The target is the ribonucleoside-diphosphate reductase alpha chain from Bradyrhizobium.

Target sequence (residues written without a prefix): MTRQRLPNKRLSIAFSFECEGFRYRATASRFADGRLAEIFLDTDKLDTPLQQNAETAAVLVSLLLQHGVDVGTIRHSIRGPIAIAIDLAEAP

Starting antibody Fv (heavy chain H:, light chain L:, each numbered sequentially): VH: QVQLQQSGAELVKPGASVKLSCKASGYTFTKSSINWVRQRPEQGLEWIGWIYPKNGKTQYNEKFKGKATLTTDTSSSTAYMQLSRLTSEDSAVYFCARSYDTLDLDYWGQGTLVTVSA VL: DIVMTQSPATLSVTPGDRVSLSCRASQSVNLNLHWYQQKSHESPRLLIKYAYRLESGIPSRFSGSGSGSDFTLSINSVEPEDVGVYYCQNTDGYPYTFGAGTKLELK

A model of the two together, with the target as the first chain:
Amino acid sequence: MTRQRLPNKRLSIAFSFECEGFRYRATASRFADGRLAEIFLDTDKLDTPLQQNAETAAVLVSLLLQHGVDVGTIRHSIRGPIAIAIDLAEAP
Amino acid sequence: QVQLQQSGAELVKPGASVKLSCKASGYTFTKSSINWVRQRPEQGLEWIGWIYPKNGKTQYNEKFKGKATLTTDTSSSTAYMQLSRLTSEDSAVYFCARSYDTLDLDYWGQGTLVTVSA
Amino acid sequence: DIVMTQSPATLSVTPGDRVSLSCRASQSVNLNLHWYQQKSHESPRLLIKYAYRLESGIPSRFSGSGSGSDFTLSINSVEPEDVGVYYCQNTDGYPYTFGAGTKLELK
């Protein structure tokens, strides 16, 4: 399966949430057809294991989405702050 | 069924302190923040702060630092707010409310009326 | 502090009207904007989270839109039970702040 890449100019949304008392900020972008394509996930403290884990989870989820893996399949396989970010990024 | 049950109304004199309680049930108390919100007569809502019961982490509105102190007792699933050095400006209804994974306040207690009167 | 400005302060309506309530932030709050309803002598009730996400159990006549600094709560056909005060809340940065509210009342 070939990776579907995002255009340089794209629509994105940003939001914040809390997991286990830590604040996270997420940015989510979609392909032109409306499917979730990319998530960025950050904490308020750079250079920490928490930040590194958030970044890694977001990169891995984004790569899966860009290789055509269904978001529902991803969501059922994971927990933690990246799961909350996916839930908030998805349309109701 | 998620429920936040707050302690009863308080009538206190200026200069006193009061400790309000908020007992949670119907969910895992340690997996959420408890927020406190003040509503003074004919005024809107003011956010006071939150506490995360699992580790006791707090965040306060600067306006309420030194006035409000947030604590929890995880064994009883109860959050507390102590208000110190009360004045008539502290007369209000005080709500506790839950944030669970998201920052919105999805469940609210019934409120506790605090009246400060000489 | 991020100031949340709600307008109008009071809105008088007839059942069946479509109404819109405005909430403007003094700076962008992204999607960190939530709407609450408070009926007389009750606690606030969450209606909409993150600008447009309808909370479970809230009637579908309620909807939210906007992002950044300009937000709208819409009721597509007001019912008598919708009387109350509507508040928007910022959670983008500390302190979390509420607007002053819009009172919805029947004519």

All structures and binding outcomes here are computed predictions, and none has been checked by experiment.

## Variant 1

Is H:Y52F + H:T102A + L:D92G harmful or helpful? H:Y52 in CDR-H2 rests on the target's E20–G21 loop, H:T102 in CDR-H3 meets helix residue L88, and the backbone of L:D92 in CDR-L3 hydrogen-bonds to R23.

Very harmful, the prediction suggests, so the starting design remains the parent sequence. No reliable bound arrangement emerges, which leaves no new contacts to inspect. Each mutation removes side-chain atoms, but the blame cannot be assigned to any one of them.

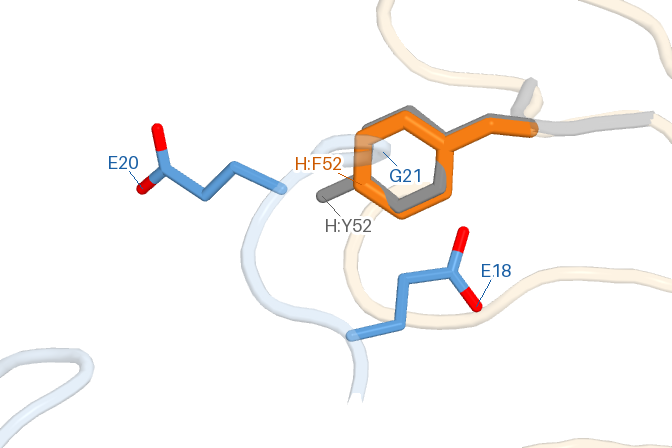
H:Y52F is overlaid on the parent's pose near E18, E20 and G21, with the old side chain gray, the new one orange and target residues blue. Throughout, dashed lines are the polar contacts of just the one model drawn; the text follows the consensus of the predictions, so the two can differ.

## Variant 2

Would you expect H:Y52N + L:D92Q to destabilise the complex? H:Y52 lays its ring against E20 and G21, while the acidic L:D92 bonds through its backbone to R23.

Yes, the complex is likely destabilised, and severely, so the parent sequence stays. The antibody cannot be placed on the target with confidence. Losing a flat ring beside a glycine could be costly, as could losing a negative charge near an arginine.

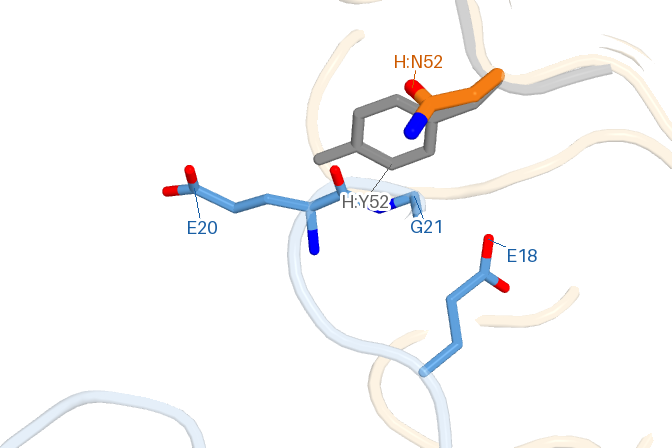
H:Y52N is superimposed on the parent's pose beside target residues E18, E20 and G21.

## Variant 3

Would L:Y52M + L:R53S + L:G93Q disrupt binding? In CDR-L2, L:Y52 grazes I13 and P92, while L:R53 lies against L88 and P92 and hydrogen-bonds to the backbone of D87, L88 and E90. L:G93 only brushes R23.

Yes, predicted binding is weakened, and the mutations are dropped. L:M52 has no lasting contact, L:S53 just reaches A91 and P92, and L:Q93 adds little at R23. The clearest loss is at L:53, where serine is probably too short to cover the end of the target's helix.

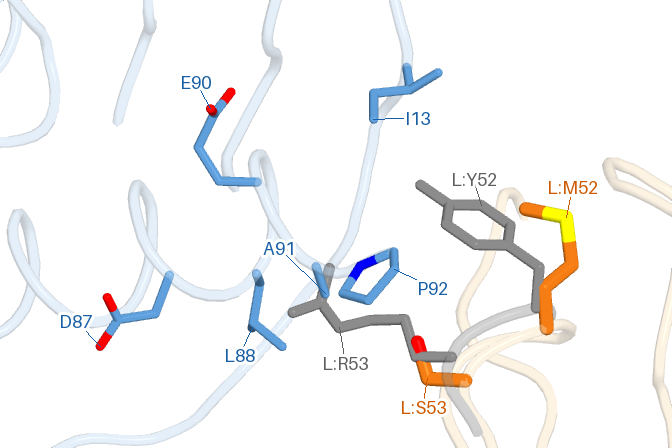
L:R53S and L:Y52M are shown with target residues I13, D87, L88, E90, A91 and P92.

## Variant 4

How would you characterise the impact of H:S33T + L:R53I on the bound state? H:S33 in CDR-H1 hydrogen-bonds to E18, and L:R53 bonds to the target's backbone around L88.

The modelled bound state is about as stable as before, and the parent sequence is retained. H:T33 keeps a hydroxyl and the bond to E18. L:I53 gives up the arginine's hydrogen bonds but settles against A91, suggesting that nonpolar contact can stand in for them.

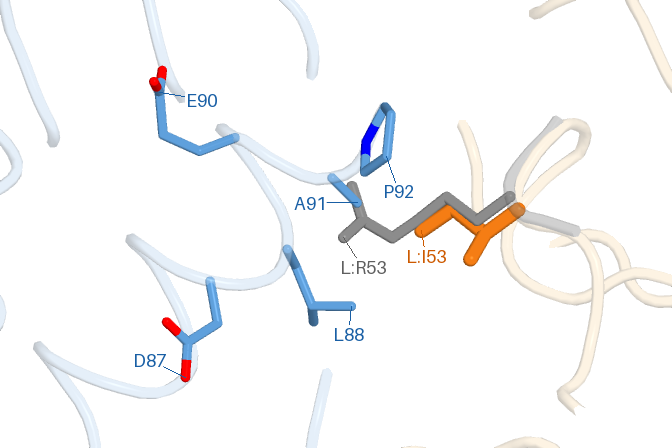
L:R53I appears beside target residues D87, L88, E90, A91 and P92.

## Variant 5

What does H:D101R + L:N32D do to affinity? H:D101 in CDR-H3 pairs backbone to backbone with E18 and touches I84. L:N32 in CDR-L1 sits against strand residues F15 and S16, bonding to the S16 backbone.

It raises predicted affinity, and this variant becomes the parent sequence. L:D32 keeps those contacts and adds a further hydrogen bond to S16 and a salt bridge with R25. H:R101 preserves the E18 and I84 contacts, though it brings a positive charge close to R75. Elsewhere, H:K57 trades its bond to G21 for contact with F22, L:Y94 meets R23, L:Y50 leaves L88, and L:R53 loses its bond to D87. Charge pairing with R25 is a plausible source of the gain, although neither mutation is tested alone.

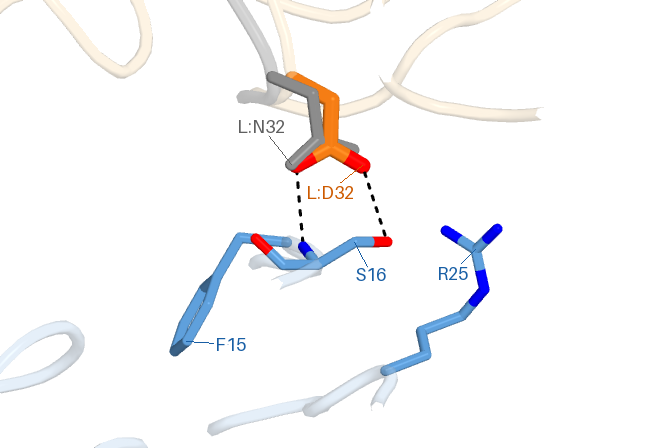
L:N32D is shown with target residues F15, S16 and R25.

## Variant 6

Is H:L103V + L:Y96Q harmful or helpful? H:L103 in CDR-H3 stretches across S16, F17 and E18, whereas L:Y96 in CDR-L3 now only skims R23.

Strongly harmful, according to the prediction, and neither mutation is kept. H:V103 reaches only F17, L:Q96 makes no stable contact, and L:Y94 slips off R23. Valine is probably too short to cover the strand, and the lost tyrosine ring may also have supported its neighbours.

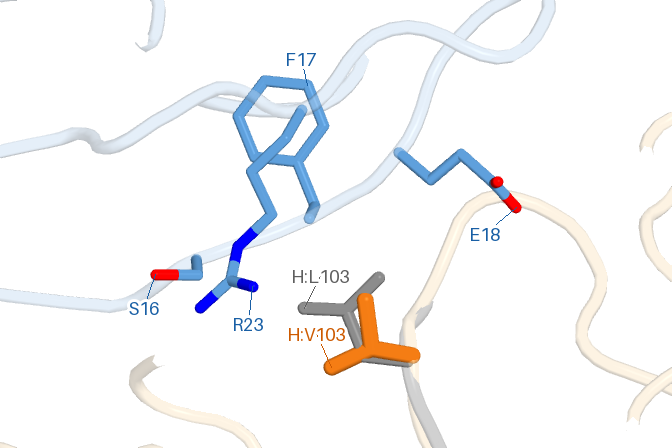
H:L103V is drawn with target residues S16, F17, E18 and R23.

## Variant 7

Would you expect H:N55R + L:G93W to destabilise the complex? Both old residues make only glancing contact, H:N55 in CDR-H2 with E20 and L:G93 in CDR-L3 with R23.

No, predicted stability stays about the same, and the parent sequence is unchanged. H:R55 forms a salt bridge with E20, bonds to its backbone and leans on F22. L:W93 lies against R23 and D44, and H:K57 regains its bond to G21. The added contacts do not explain the flat result; perhaps the cost of ordering large side chains offsets them.

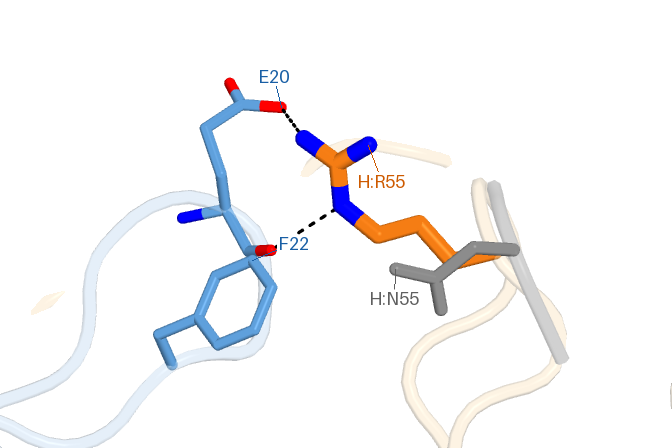
H:N55R appears with target residues E20 and F22.

## Variant 8

Would H:Y52F + H:S99T disrupt binding? In the parent sequence, H:Y52 covers E20 and G21 and hydrogen-bonds to E20, while H:S99 in CDR-H3 has no consistent target contact.

No, it enhances predicted binding, and both mutations are carried forward. H:F52 still covers the loop without the hydroxyl, and H:T99 gains a hydrogen bond to E18. The ring therefore seems to matter more than its hydroxyl, and the branched threonine may hold its own hydroxyl in a useful orientation. H:Y52F also occurs in variant 1, so that failure probably involves the accompanying mutations or the different background.

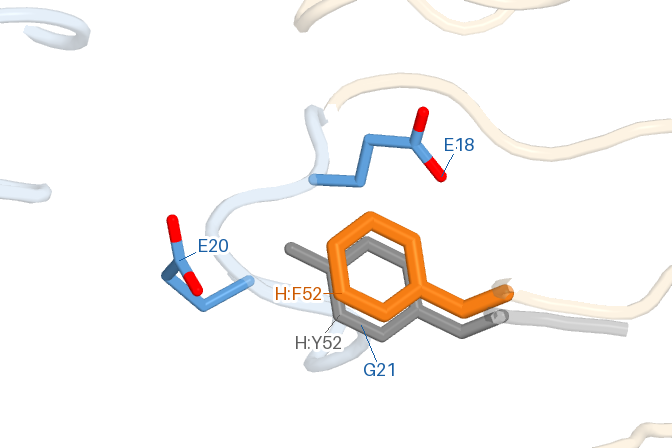
H:Y52F is shown beside target residues E18, E20 and G21.

## Variant 9

How would you characterise the impact of L:L31Y + L:D32N on the bound state? L:L31 in CDR-L1 touches I13 and pairs backbone to backbone with A14. L:D32 engages F15, S16 and R25.

The modelled bound state is destabilised, so the parent sequence stands. L:Y31 reproduces the leucine's contacts. L:N32 loses the R25 salt bridge and the extra bond to S16, and the L:D92 backbone also lets go of R25. Together with variant 5, this points to a preference for aspartate at L:32, though a cost from the bulkier tyrosine cannot be excluded.

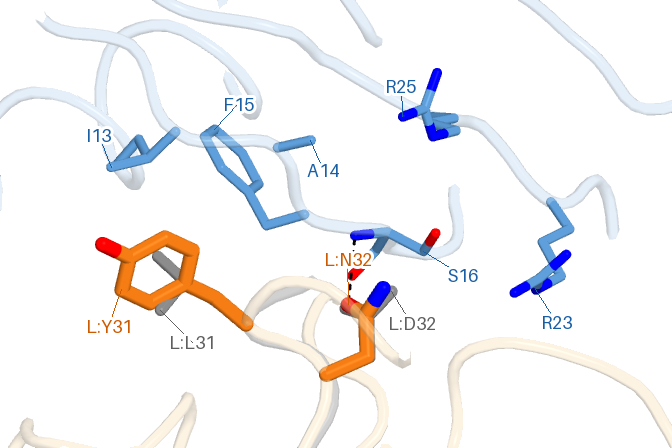
L:D32N and L:L31Y are drawn with target residues I13 to S16, R23 and R25.

## Variant 10

What does H:F52L + L:N30Q + L:Y94V do to affinity? H:F52 lies over E20 and G21, L:N30 in CDR-L1 touches A14, and L:Y94 in CDR-L3 rests against R23.

It lowers predicted affinity sharply, and the variant is set aside. H:L52 still contacts the loop, and L:Q30 keeps A14 while adding a hydrogen bond to R25, but L:V94 scarcely reaches R23. Replacing aromatic rings with smaller, branched side chains may spoil the fit against the glycine, the arginine or both.

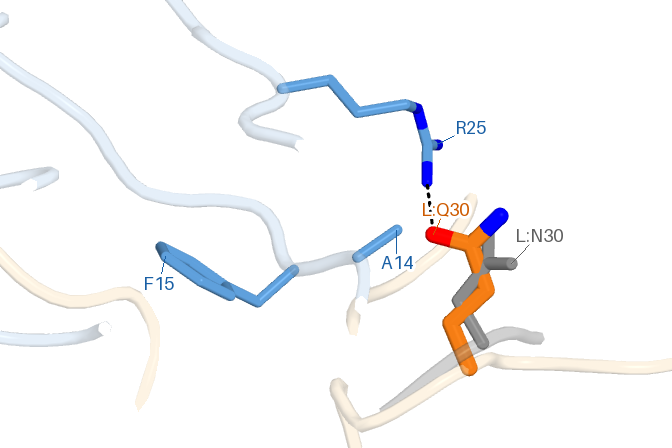
L:N30Q appears with target residues A14, F15 and R25.

## Variant 11

Is L:T91E + L:D92Q harmful or helpful? Both CDR-L3 residues hydrogen-bond to R23 through their backbones, and L:D92 also holds R25 by a backbone bond and a salt bridge.

Markedly harmful, as modelled, so the parent sequence is kept. The backbone bonds to R23 survive, but L:Q92 loses its links to R25, and the salt bridge from L:D32 to R25 disappears too. L:E91 supplies no replacement. Since net charge is unchanged, the position of the acid seems to matter, and glutamate may also fit poorly at L:91.

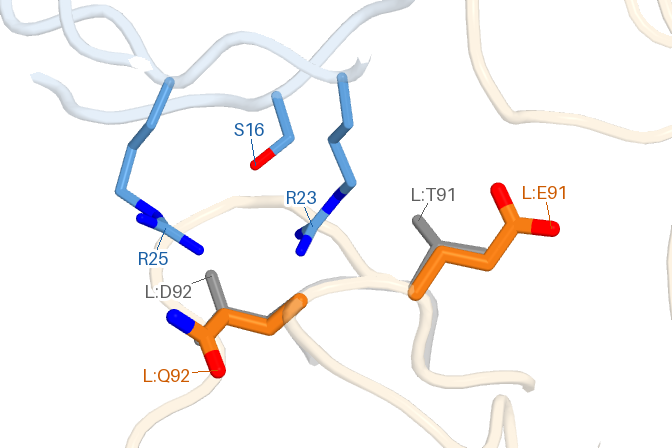
L:D92Q and L:T91E are shown with target residues S16, R23 and R25.

## Variant 12

Would you expect H:Y100F + L:Y52F to destabilise the complex? H:Y100 in CDR-H3 lightly touches E18, and L:Y52 in CDR-L2 does the same at P92.

No, computed stability hardly changes, and the mutations are not adopted. Each phenylalanine keeps the same faint contact, suggesting that neither hydroxyl contributes much to the interface.

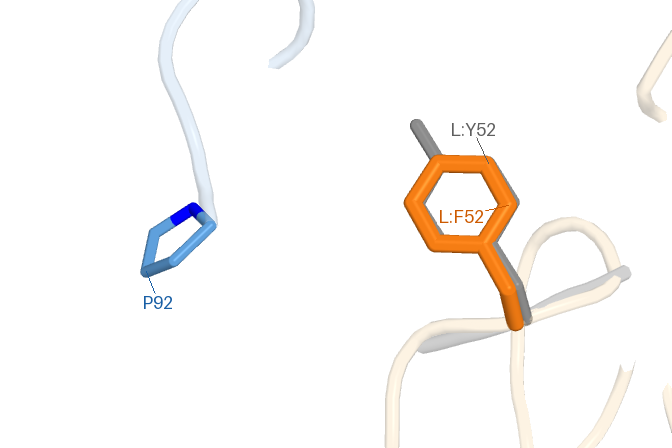
L:Y52F is drawn beside target residue P92.

## Variant 13

Would L:N30F + L:R53W + L:D92Q disrupt binding? L:N30 contacts A14, L:R53 now merely grazes L88, A91 and P92, and L:D92 engages R23 and R25.

Yes, binding is predicted to suffer, and the parent sequence stays. L:F30 keeps A14, L:W53 lies against L88 and A91, and H:R101 is no longer close to R75. However, L:Q92 retains only the backbone bond to R23, and L:D32 again loses its salt bridge. The resemblance to variant 11 suggests that the added nonpolar contact cannot make up for leaving R25 without an acidic partner.

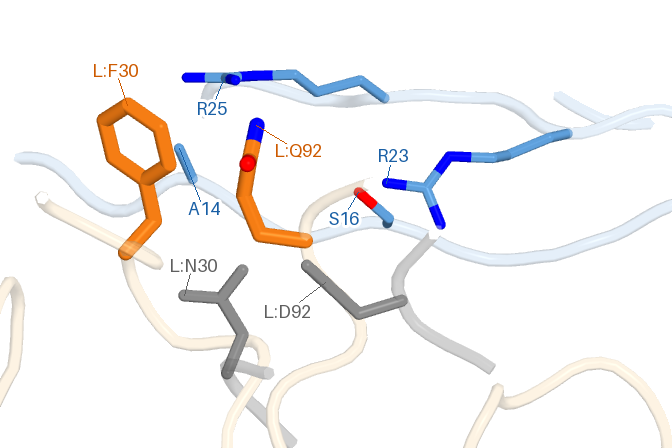
L:D92Q and L:N30F appear with target residues A14, S16, R23 and R25.

## Variant 14

How would you characterise the impact of H:F52W + H:L103E on the bound state? H:F52 sits on the E20–G21 loop, and H:L103 covers the strand from S16 to E18.

The bound state is predicted to be greatly destabilised, and the variant is discarded. There is no dependable model of the complex, so any reason is tentative. Glutamate would put a charge against the nonpolar F17 and near the acidic E18, while tryptophan may be too large for the loop.

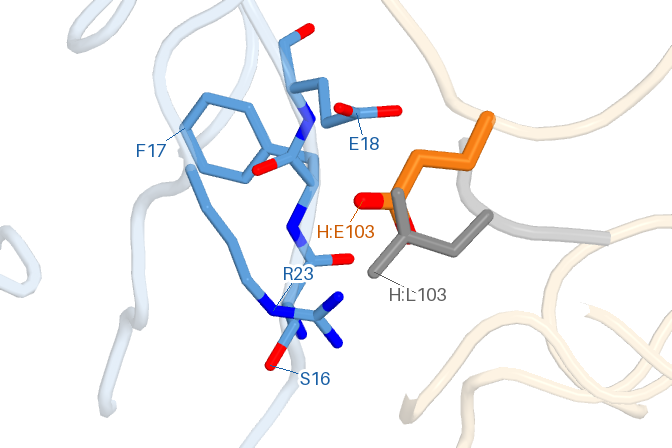
H:L103E is overlaid on the parent's pose with target residues S16, F17, E18 and R23.

## Variant 15

What does H:S33I + L:R53I + L:D92E do to affinity? H:S33 hydrogen-bonds to E18, and L:R53 brushes L88, A91 and P92. L:D92 bonds through its backbone to R23 and R25 and forms a salt bridge with R25.

It raises predicted affinity, and all three mutations are kept. H:I33 now presses against E18, and L:I53 against A91. L:E92 keeps the R23 bond and the R25 salt bridge, though not the backbone bond to R25. H:R101 gains another backbone bond to E18 and is clear of R75, while L:Y50 returns to L88. The bond from H:T99 to E18 and the salt bridge from L:D32 to R25 are lost. Better nonpolar contact, with an acid still facing R25, may explain the gain, but no single mutation can take the credit.

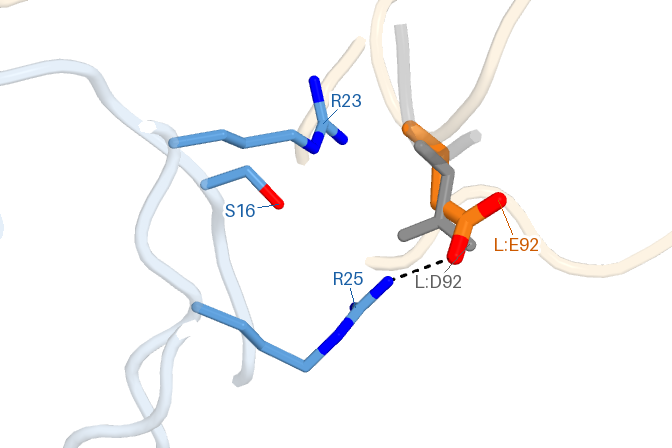
L:D92E is shown with target residues S16, R23 and R25.

## The resulting design

Variant 15 is the best design overall, with a confidently modelled interface and far better predicted binding than the start. It carries H:S33I + H:Y52F + H:S99T + H:D101R + L:N32D + L:R53I + L:D92E.

Its sequence: VH: QVQLQQSGAELVKPGASVKLSCKASGYTFTKSIINWVRQRPEQGLEWIGWIFPKNGKTQYNEKFKGKATLTTDTSSSTAYMQLSRLTSEDSAVYFCARTYRTLDLDYWGQGTLVTVSA VL: DIVMTQSPATLSVTPGDRVSLSCRASQSVNLDLHWYQQKSHESPRLLIKYAYILESGIPSRFSGSGSGSDFTLSINSVEPEDVGVYYCQNTEGYPYTFGAGTKLELK

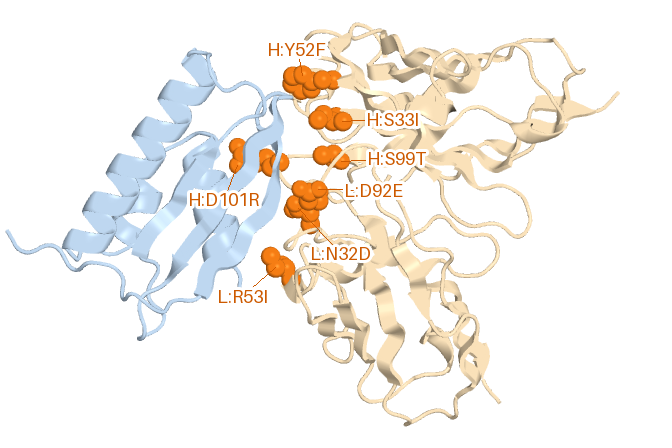
The whole final complex is shown with the target pale blue, the binder pale orange and the side chains that differ from the start as orange spheres.

## What this target wants

The predictions favour a binder that follows the target's I13–E18 strand, with backbone pairing from L:31 to A14 and from H:101 to E18. Between them, L:D32 and L:Y50 hydrogen-bond to S16, and leucine at H:103 covers S16 to E18. Because mutations always arrive in groups, each side-chain preference is an inference.

Near R23 and R25, the predictions favour acids: aspartate at L:32 and aspartate or glutamate at L:92, with a salt bridge to R25 maintained. The E20–G21 loop suits phenylalanine or tyrosine at H:52, supported by H:K54 pairing with E20 and H:K57 bonding to the G21 backbone. Isoleucine is accommodated at H:33 against E18 and at L:53 against A91, while H:R101, H:T102 and L:Y50 cover the helix at I84 and L88.

The changes to avoid are those found in variants with weaker predicted binding: neutralising L:32 or L:92, shortening or charging H:L103, putting asparagine, leucine or tryptophan at H:52, shrinking L:53 to serine, and removing the rings at L:94 or L:96. Extra contacts from large side chains at H:55 and L:93 bring no clear predicted benefit.